# Shaping an antibody against an S1 motif domain

A phenylalanine on a loop, next to a glutamate, marks this site on the S1 motif domain of polyribonucleotide nucleotidyltransferase from Bdellovibrio bacteriovorus. The binder is an antibody Fv, numbered sequentially along each chain.

Target: GKTYKGRIVKIAEFGAFVEILPNTQGLLHISEISNERVRAVSDVLKEGEIIDVKVLEVDRSGRVKLSRK

Starting design: VH: QVQLQQSGPRLVRPSQTLSLTCAISGDSITSSPSILSWIRQSPSRGLEWLGRTLYDRGPTNDYAVSVKSRITVNPDTSRNQFTLQLNSVTPEDTALYYCARVQFDSKILSKVKGFYWGQGTLVTVSS VL: QSALTQPASVSGSPGQSITISCTGTSSDLVDLNYVNWYQQHPDKAPKVLLYEVSKRASGVSSRFSGSKSGNTASLTISGLQAEDQADYHCSSATESHERVFGGGTKLTVL

All structures and binding changes here are computed, not measured. Each variant is compared with the parent, the best design so far, and its swaps carry forward only if it improves on that parent.

## Heavy-chain leucine 109 to valine

Leu109 rests on target Phe17, Gln25 and Gly26, with a backbone hydrogen bond to Gln25. Does valine improve binding?

Prediction: No, binding stays about the same. Valine loses the hydrogen bond but covers the same residues, so a shorter hydrophobic side chain seems sufficient.

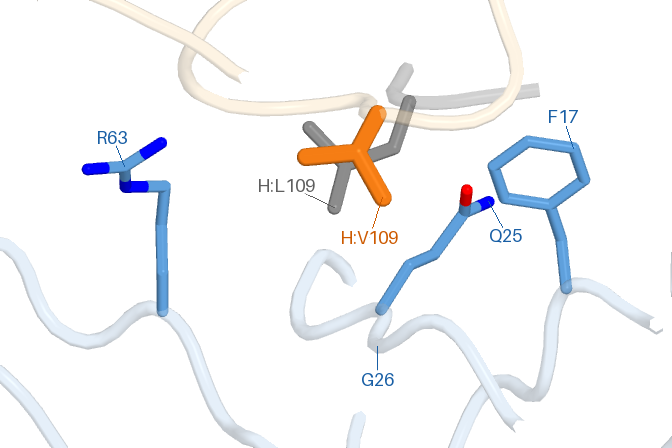
Heavy-chain leucine 109 (gray) to valine (orange), with target Phe17, Gln25, Gly26 and Arg63 in blue. In every panel, a dashed line is a polar contact in that particular model; a bond that most other predictions lack is treated as absent in the text.

## Heavy-chain arginine 57 to threonine; light-chain tyrosine 34 to phenylalanine

Arg57 salt-bridges target Asp59 and touches Lys65, while Tyr34 meets target Ala12 and Glu13. Gain, loss or wash?

Prediction: Gain, and this becomes the parent. Thr57 makes no lasting contact, while Phe34 also reaches target Ile11. Either that added packing or less positive charge beside Lys65 could help.

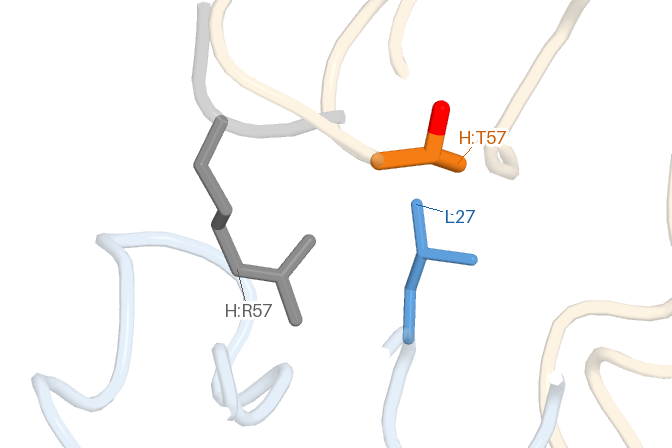
Heavy-chain arginine 57 to threonine near target Leu27, with the old binder overlaid on the new pose.

## Heavy-chain proline 33 to aspartate; light-chain aspartate 28 to glutamine and glutamate 52 to lysine

Pro33 touches target Arg63, Asp28 has no regular partner, and Glu52 salt-bridges target Lys10. Would you expect these swaps to loosen the hold?

Prediction: Yes, it loosens. The binder shifts, Asp33 grazes target Lys10 and Gln25, and Gln28 stays unengaged. Lys52 hydrogen-bonds to the backbone of target Ile11, probably a poor trade for the salt bridge.

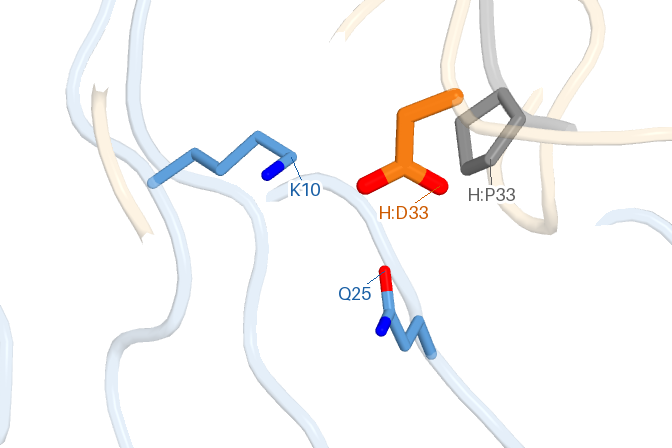
Heavy-chain proline 33 to aspartate near target Lys10 and Gln25, with the old binder overlaid on the new pose.

## Heavy-chain serine 31 to lysine and proline 33 to serine; light-chain phenylalanine 34 to tryptophan

Ser31 and Pro33 contact target Arg63, and Phe34 lies along target Ile11 to Glu13. What do these swaps do to binding?

Prediction: Nothing notable. Lys31 only brushes Arg63, but Ser33 hydrogen-bonds to it, perhaps compensating. Trp34 covers the same stretch as phenylalanine.

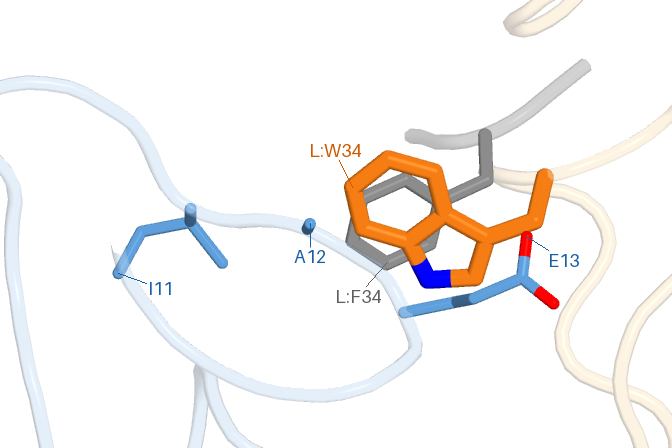
Light-chain phenylalanine 34 to tryptophan beside target Ile11, Ala12 and Glu13.

## Heavy-chain serine 110 to tyrosine; light-chain phenylalanine 34 to asparagine and lysine 55 to aspartate

Ser110 sits against target Lys10 and Phe17 and hydrogen-bonds to Gln25. Phe34 covers target Ile11 to Glu13, and Lys55 lies near the like-charged Lys10. How should this variant compare with the parent?

Prediction: Likely far weaker. No reliable arrangement emerges, so contacts cannot explain it. Tyrosine may overfill the serine's space, though any of the swaps could contribute.

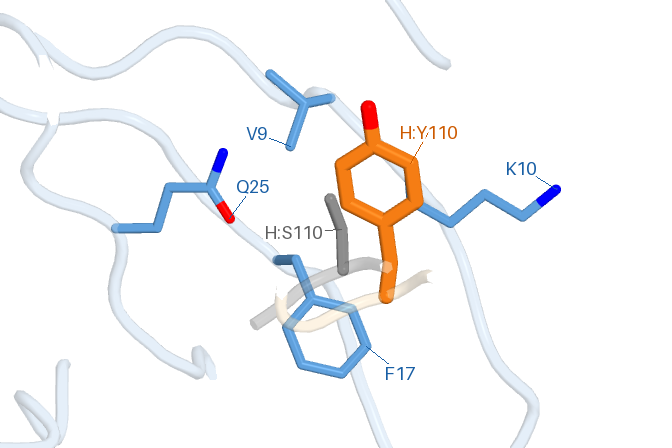
Heavy-chain serine 110 to tyrosine with target Val9, Lys10, Phe17 and Gln25.

## Light-chain phenylalanine 34 to tyrosine

Phe34 touches target Ile11, Ala12 and Glu13. Does restoring the hydroxyl improve binding?

Prediction: No, it stays about the same. Tyrosine gives up Ile11 at little cost, suggesting that the earlier gain owes more to heavy-chain arginine 57 to threonine.

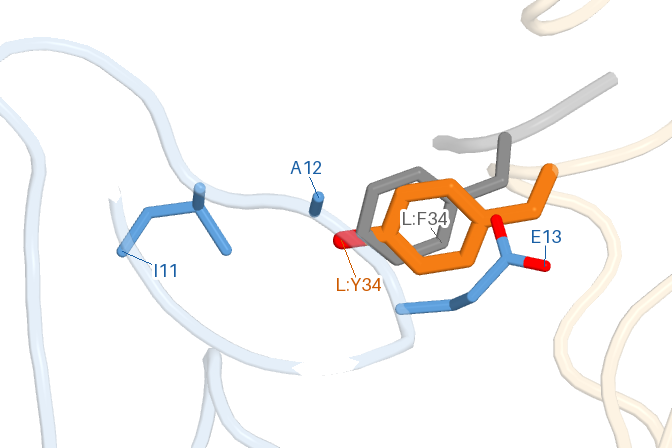
Light-chain phenylalanine 34 to tyrosine beside target Ile11, Ala12 and Glu13.

## Heavy-chain threonine 57 to tryptophan

Thr57 has no consistent target partner. Is a large ring here a gain, loss or wash?

Prediction: Wash. Tryptophan reaches target Phe17 and Leu27, but light-chain Glu95 loses its salt bridge to target Arg39, possibly offsetting the new packing.

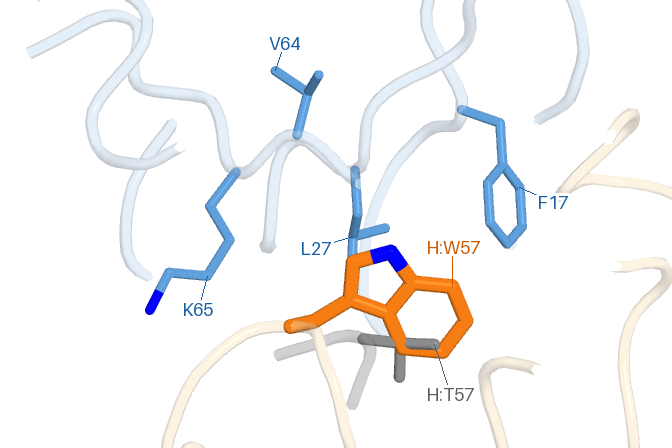
Heavy-chain threonine 57 to tryptophan with target Phe17, Leu27, Val64 and Lys65.

## Light-chain phenylalanine 34 to asparagine and arginine 99 to histidine

Both residues touch target Glu13, and Arg99 forms a salt bridge with it. Would you expect these swaps to loosen the hold?

Prediction: Yes, it loosens. The binder's placement is too uncertain to read contacts, but removing both a ring and a positive charge beside Glu13 is a plausible cause.

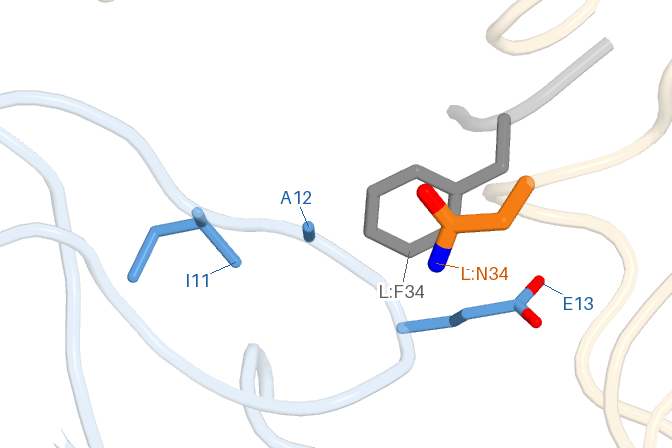
Light-chain phenylalanine 34 to asparagine with target Ile11, Ala12 and Glu13.

## Light-chain glutamate 52 to methionine

Glu52 pairs with target Lys10. What does a neutral side chain do to binding?

Prediction: It weakens binding. Methionine still touches Lys10 but cannot form the salt bridge. Together with the earlier lysine variant, this suggests that the negative charge matters.

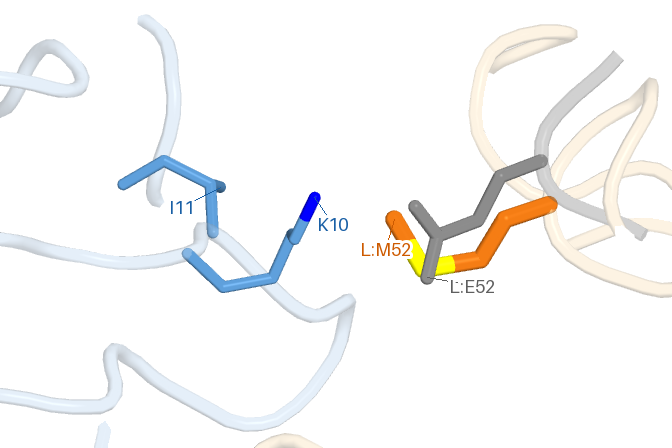
Light-chain glutamate 52 to methionine beside target Lys10 and Ile11.

## Light-chain valine 30 to arginine, phenylalanine 34 to tyrosine and histidine 97 to tyrosine

Val30 is unengaged, Phe34 covers target Ile11 to Glu13, and His97 leans on target Ile30. What is expected relative to the parent?

Prediction: Likely impaired. Tyr97 keeps the Ile30 contact, and Tyr34 loses Ile11, which is tolerated alone. Suspicion falls on the binder's Arg30, which may repel nearby target Arg39.

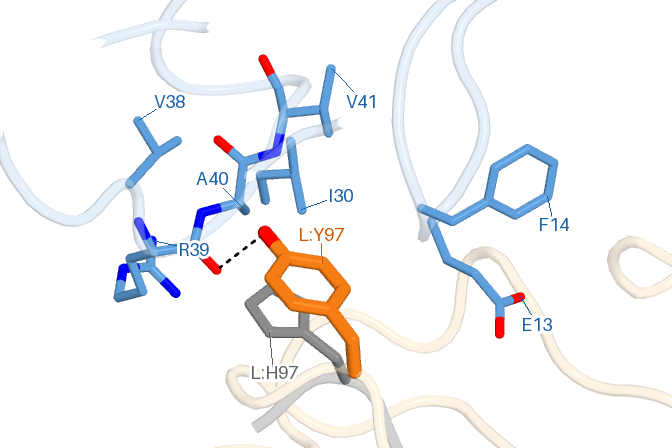
Light-chain histidine 97 to tyrosine near target Ile30, Val38 and Arg39.

## Heavy-chain isoleucine 35 to tyrosine, threonine 57 to phenylalanine and threonine 60 to leucine

Ile35 meets target Phe14, Thr60 meets target His29, and Thr57 lacks a partner. Do bulkier side chains bind better?

Prediction: No, binding worsens. Tyr35 and Leu60 keep those partners and Phe57 adds target Leu27, so the contacts leave the loss unexplained.

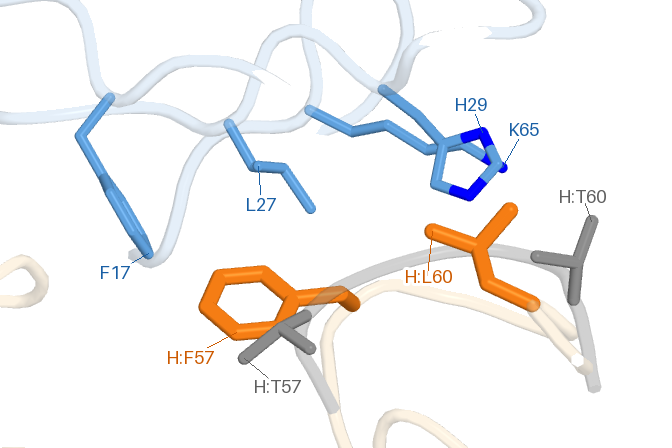
Heavy-chain threonine 57 to phenylalanine and threonine 60 to leucine with target Phe17, Leu27, His29 and Lys65.

## Heavy-chain leucine 109 to asparagine and serine 110 to valine; light-chain arginine 99 to leucine

Leu109 and Ser110 touch target Phe17 and hydrogen-bond to Gln25, while Arg99 pairs with target Glu13. Gain, loss or wash?

Prediction: Loss. Asn109 disengages, Val110 touches target Val9, Lys10 and Phe17 without bonding to Gln25, and Leu99 hardly reaches Glu13. Lost packing, hydrogen bonds and charge pairing may all contribute.

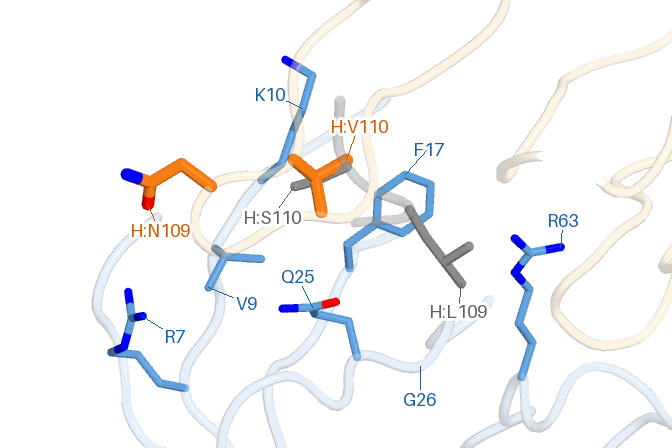
Heavy-chain leucine 109 to asparagine and serine 110 to valine near target Val9, Lys10, Phe17 and Gln25.

## Heavy-chain aspartate 56 to phenylalanine

Asp56 sits close to target Asp59, another acid. Would you expect this swap to loosen the hold?

Prediction: No, it tightens greatly, giving a new parent. Phe56 settles against target Gly26, Leu27, Arg63 and Val64, with a backbone hydrogen bond to Arg63. It probably both relieves repulsion and buries nonpolar surface.

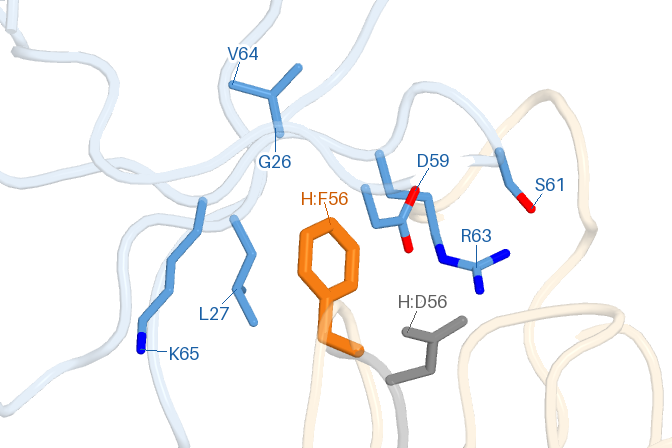
Heavy-chain aspartate 56 to phenylalanine among target Gly26, Leu27, Asp59, Arg63 and Val64.

## Heavy-chain proline 33 to leucine; light-chain glutamate 95 to asparagine

Pro33 touches target Arg63. Glu95 rests on target Arg39 and makes a backbone hydrogen bond to Arg37. What do these swaps do to binding?

Prediction: They strengthen it, and both carry forward. Leu33 meets target Phe14 and Phe17, while Asn95 keeps only the Arg37 bond. Covering the rings may explain the gain, though neither swap is tested alone.

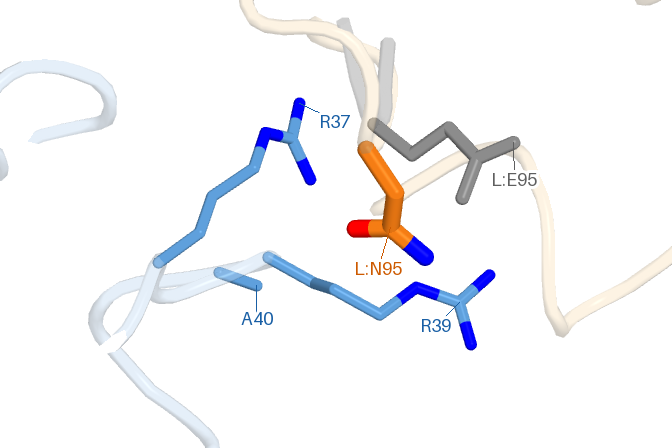
Light-chain glutamate 95 to asparagine beside target Arg37, Arg39 and Ala40.

## Heavy-chain leucine 109 to isoleucine; light-chain asparagine 95 to tyrosine and histidine 97 to tyrosine

Leu109 covers target Phe17, Gln25 and Gly26. Asn95 bonds to target Arg37, and His97 contacts target Ile30 and the Val38 backbone. How should this variant compare with the parent?

Prediction: Likely improved, and the swaps are kept. Those contacts persist, while Tyr95 adds packing against target Arg39 and Ala40, and Tyr97 against Arg37. Broader coverage of this loop may help, but the credit cannot be divided.

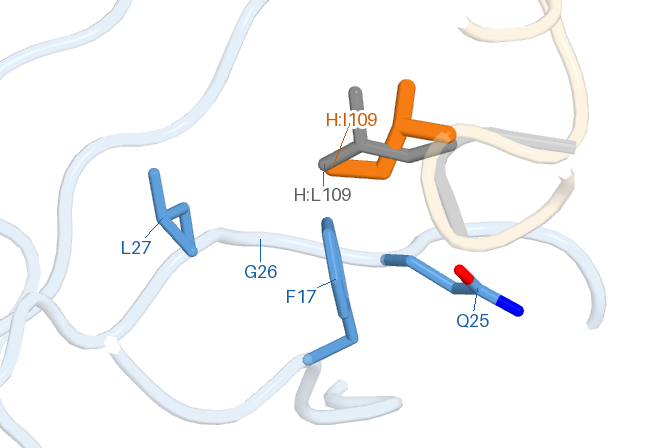
Heavy-chain leucine 109 to isoleucine with target Phe17, Gln25, Gly26 and Leu27.

## What does this target want from a binder?

That last variant is the best overall, predicted to bind far better than the start. It carries heavy-chain Leu33, Phe56, Thr57 and Ile109, and light-chain Phe34, Tyr95 and Tyr97.

Final design: VH: QVQLQQSGPRLVRPSQTLSLTCAISGDSITSSLSILSWIRQSPSRGLEWLGRTLYFTGPTNDYAVSVKSRITVNPDTSRNQFTLQLNSVTPEDTALYYCARVQFDSKIISKVKGFYWGQGTLVTVSS VL: QSALTQPASVSGSPGQSITISCTGTSSDLVDLNFVNWYQQHPDKAPKVLLYEVSKRASGVSSRFSGSKSGNTASLTISGLQAEDQADYHCSSATYSYERVFGGGTKLTVL

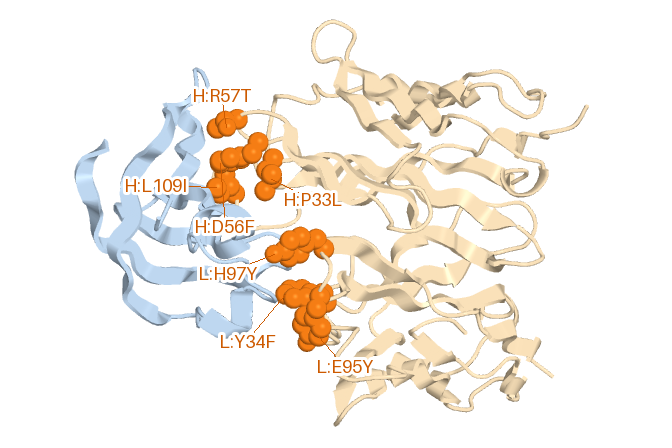
The final complex, with the target pale blue, the binder pale orange and side chains that differ from the start as orange spheres.

The predictions favor a hydrophobic center. The clearest gain comes from phenylalanine at heavy-chain 56, against target Leu27 and Val64. Nonpolar side chains at heavy-chain 33, 35, 54, 104 and 109 cover target Phe14 and Phe17, with a small serine at heavy-chain 110 bonding to target Gln25.

Around that center, they favor complementary charges: light-chain Glu52 for target Lys10, and heavy-chain Arg52 and light-chain Arg99 for target Glu13. Aromatic rings suit light-chain 34 and, on evidence from combined swaps, 95 and 97.

They disfavor an acid at heavy-chain 56 and losing the acid at light-chain 52. Combined swaps also caution against bulk at heavy-chain 110, a positive charge near target Arg39, asparagine at light-chain 34 and replacing light-chain Arg99. Extra contact alone, as with tryptophan at heavy-chain 57, does not ensure better predicted binding.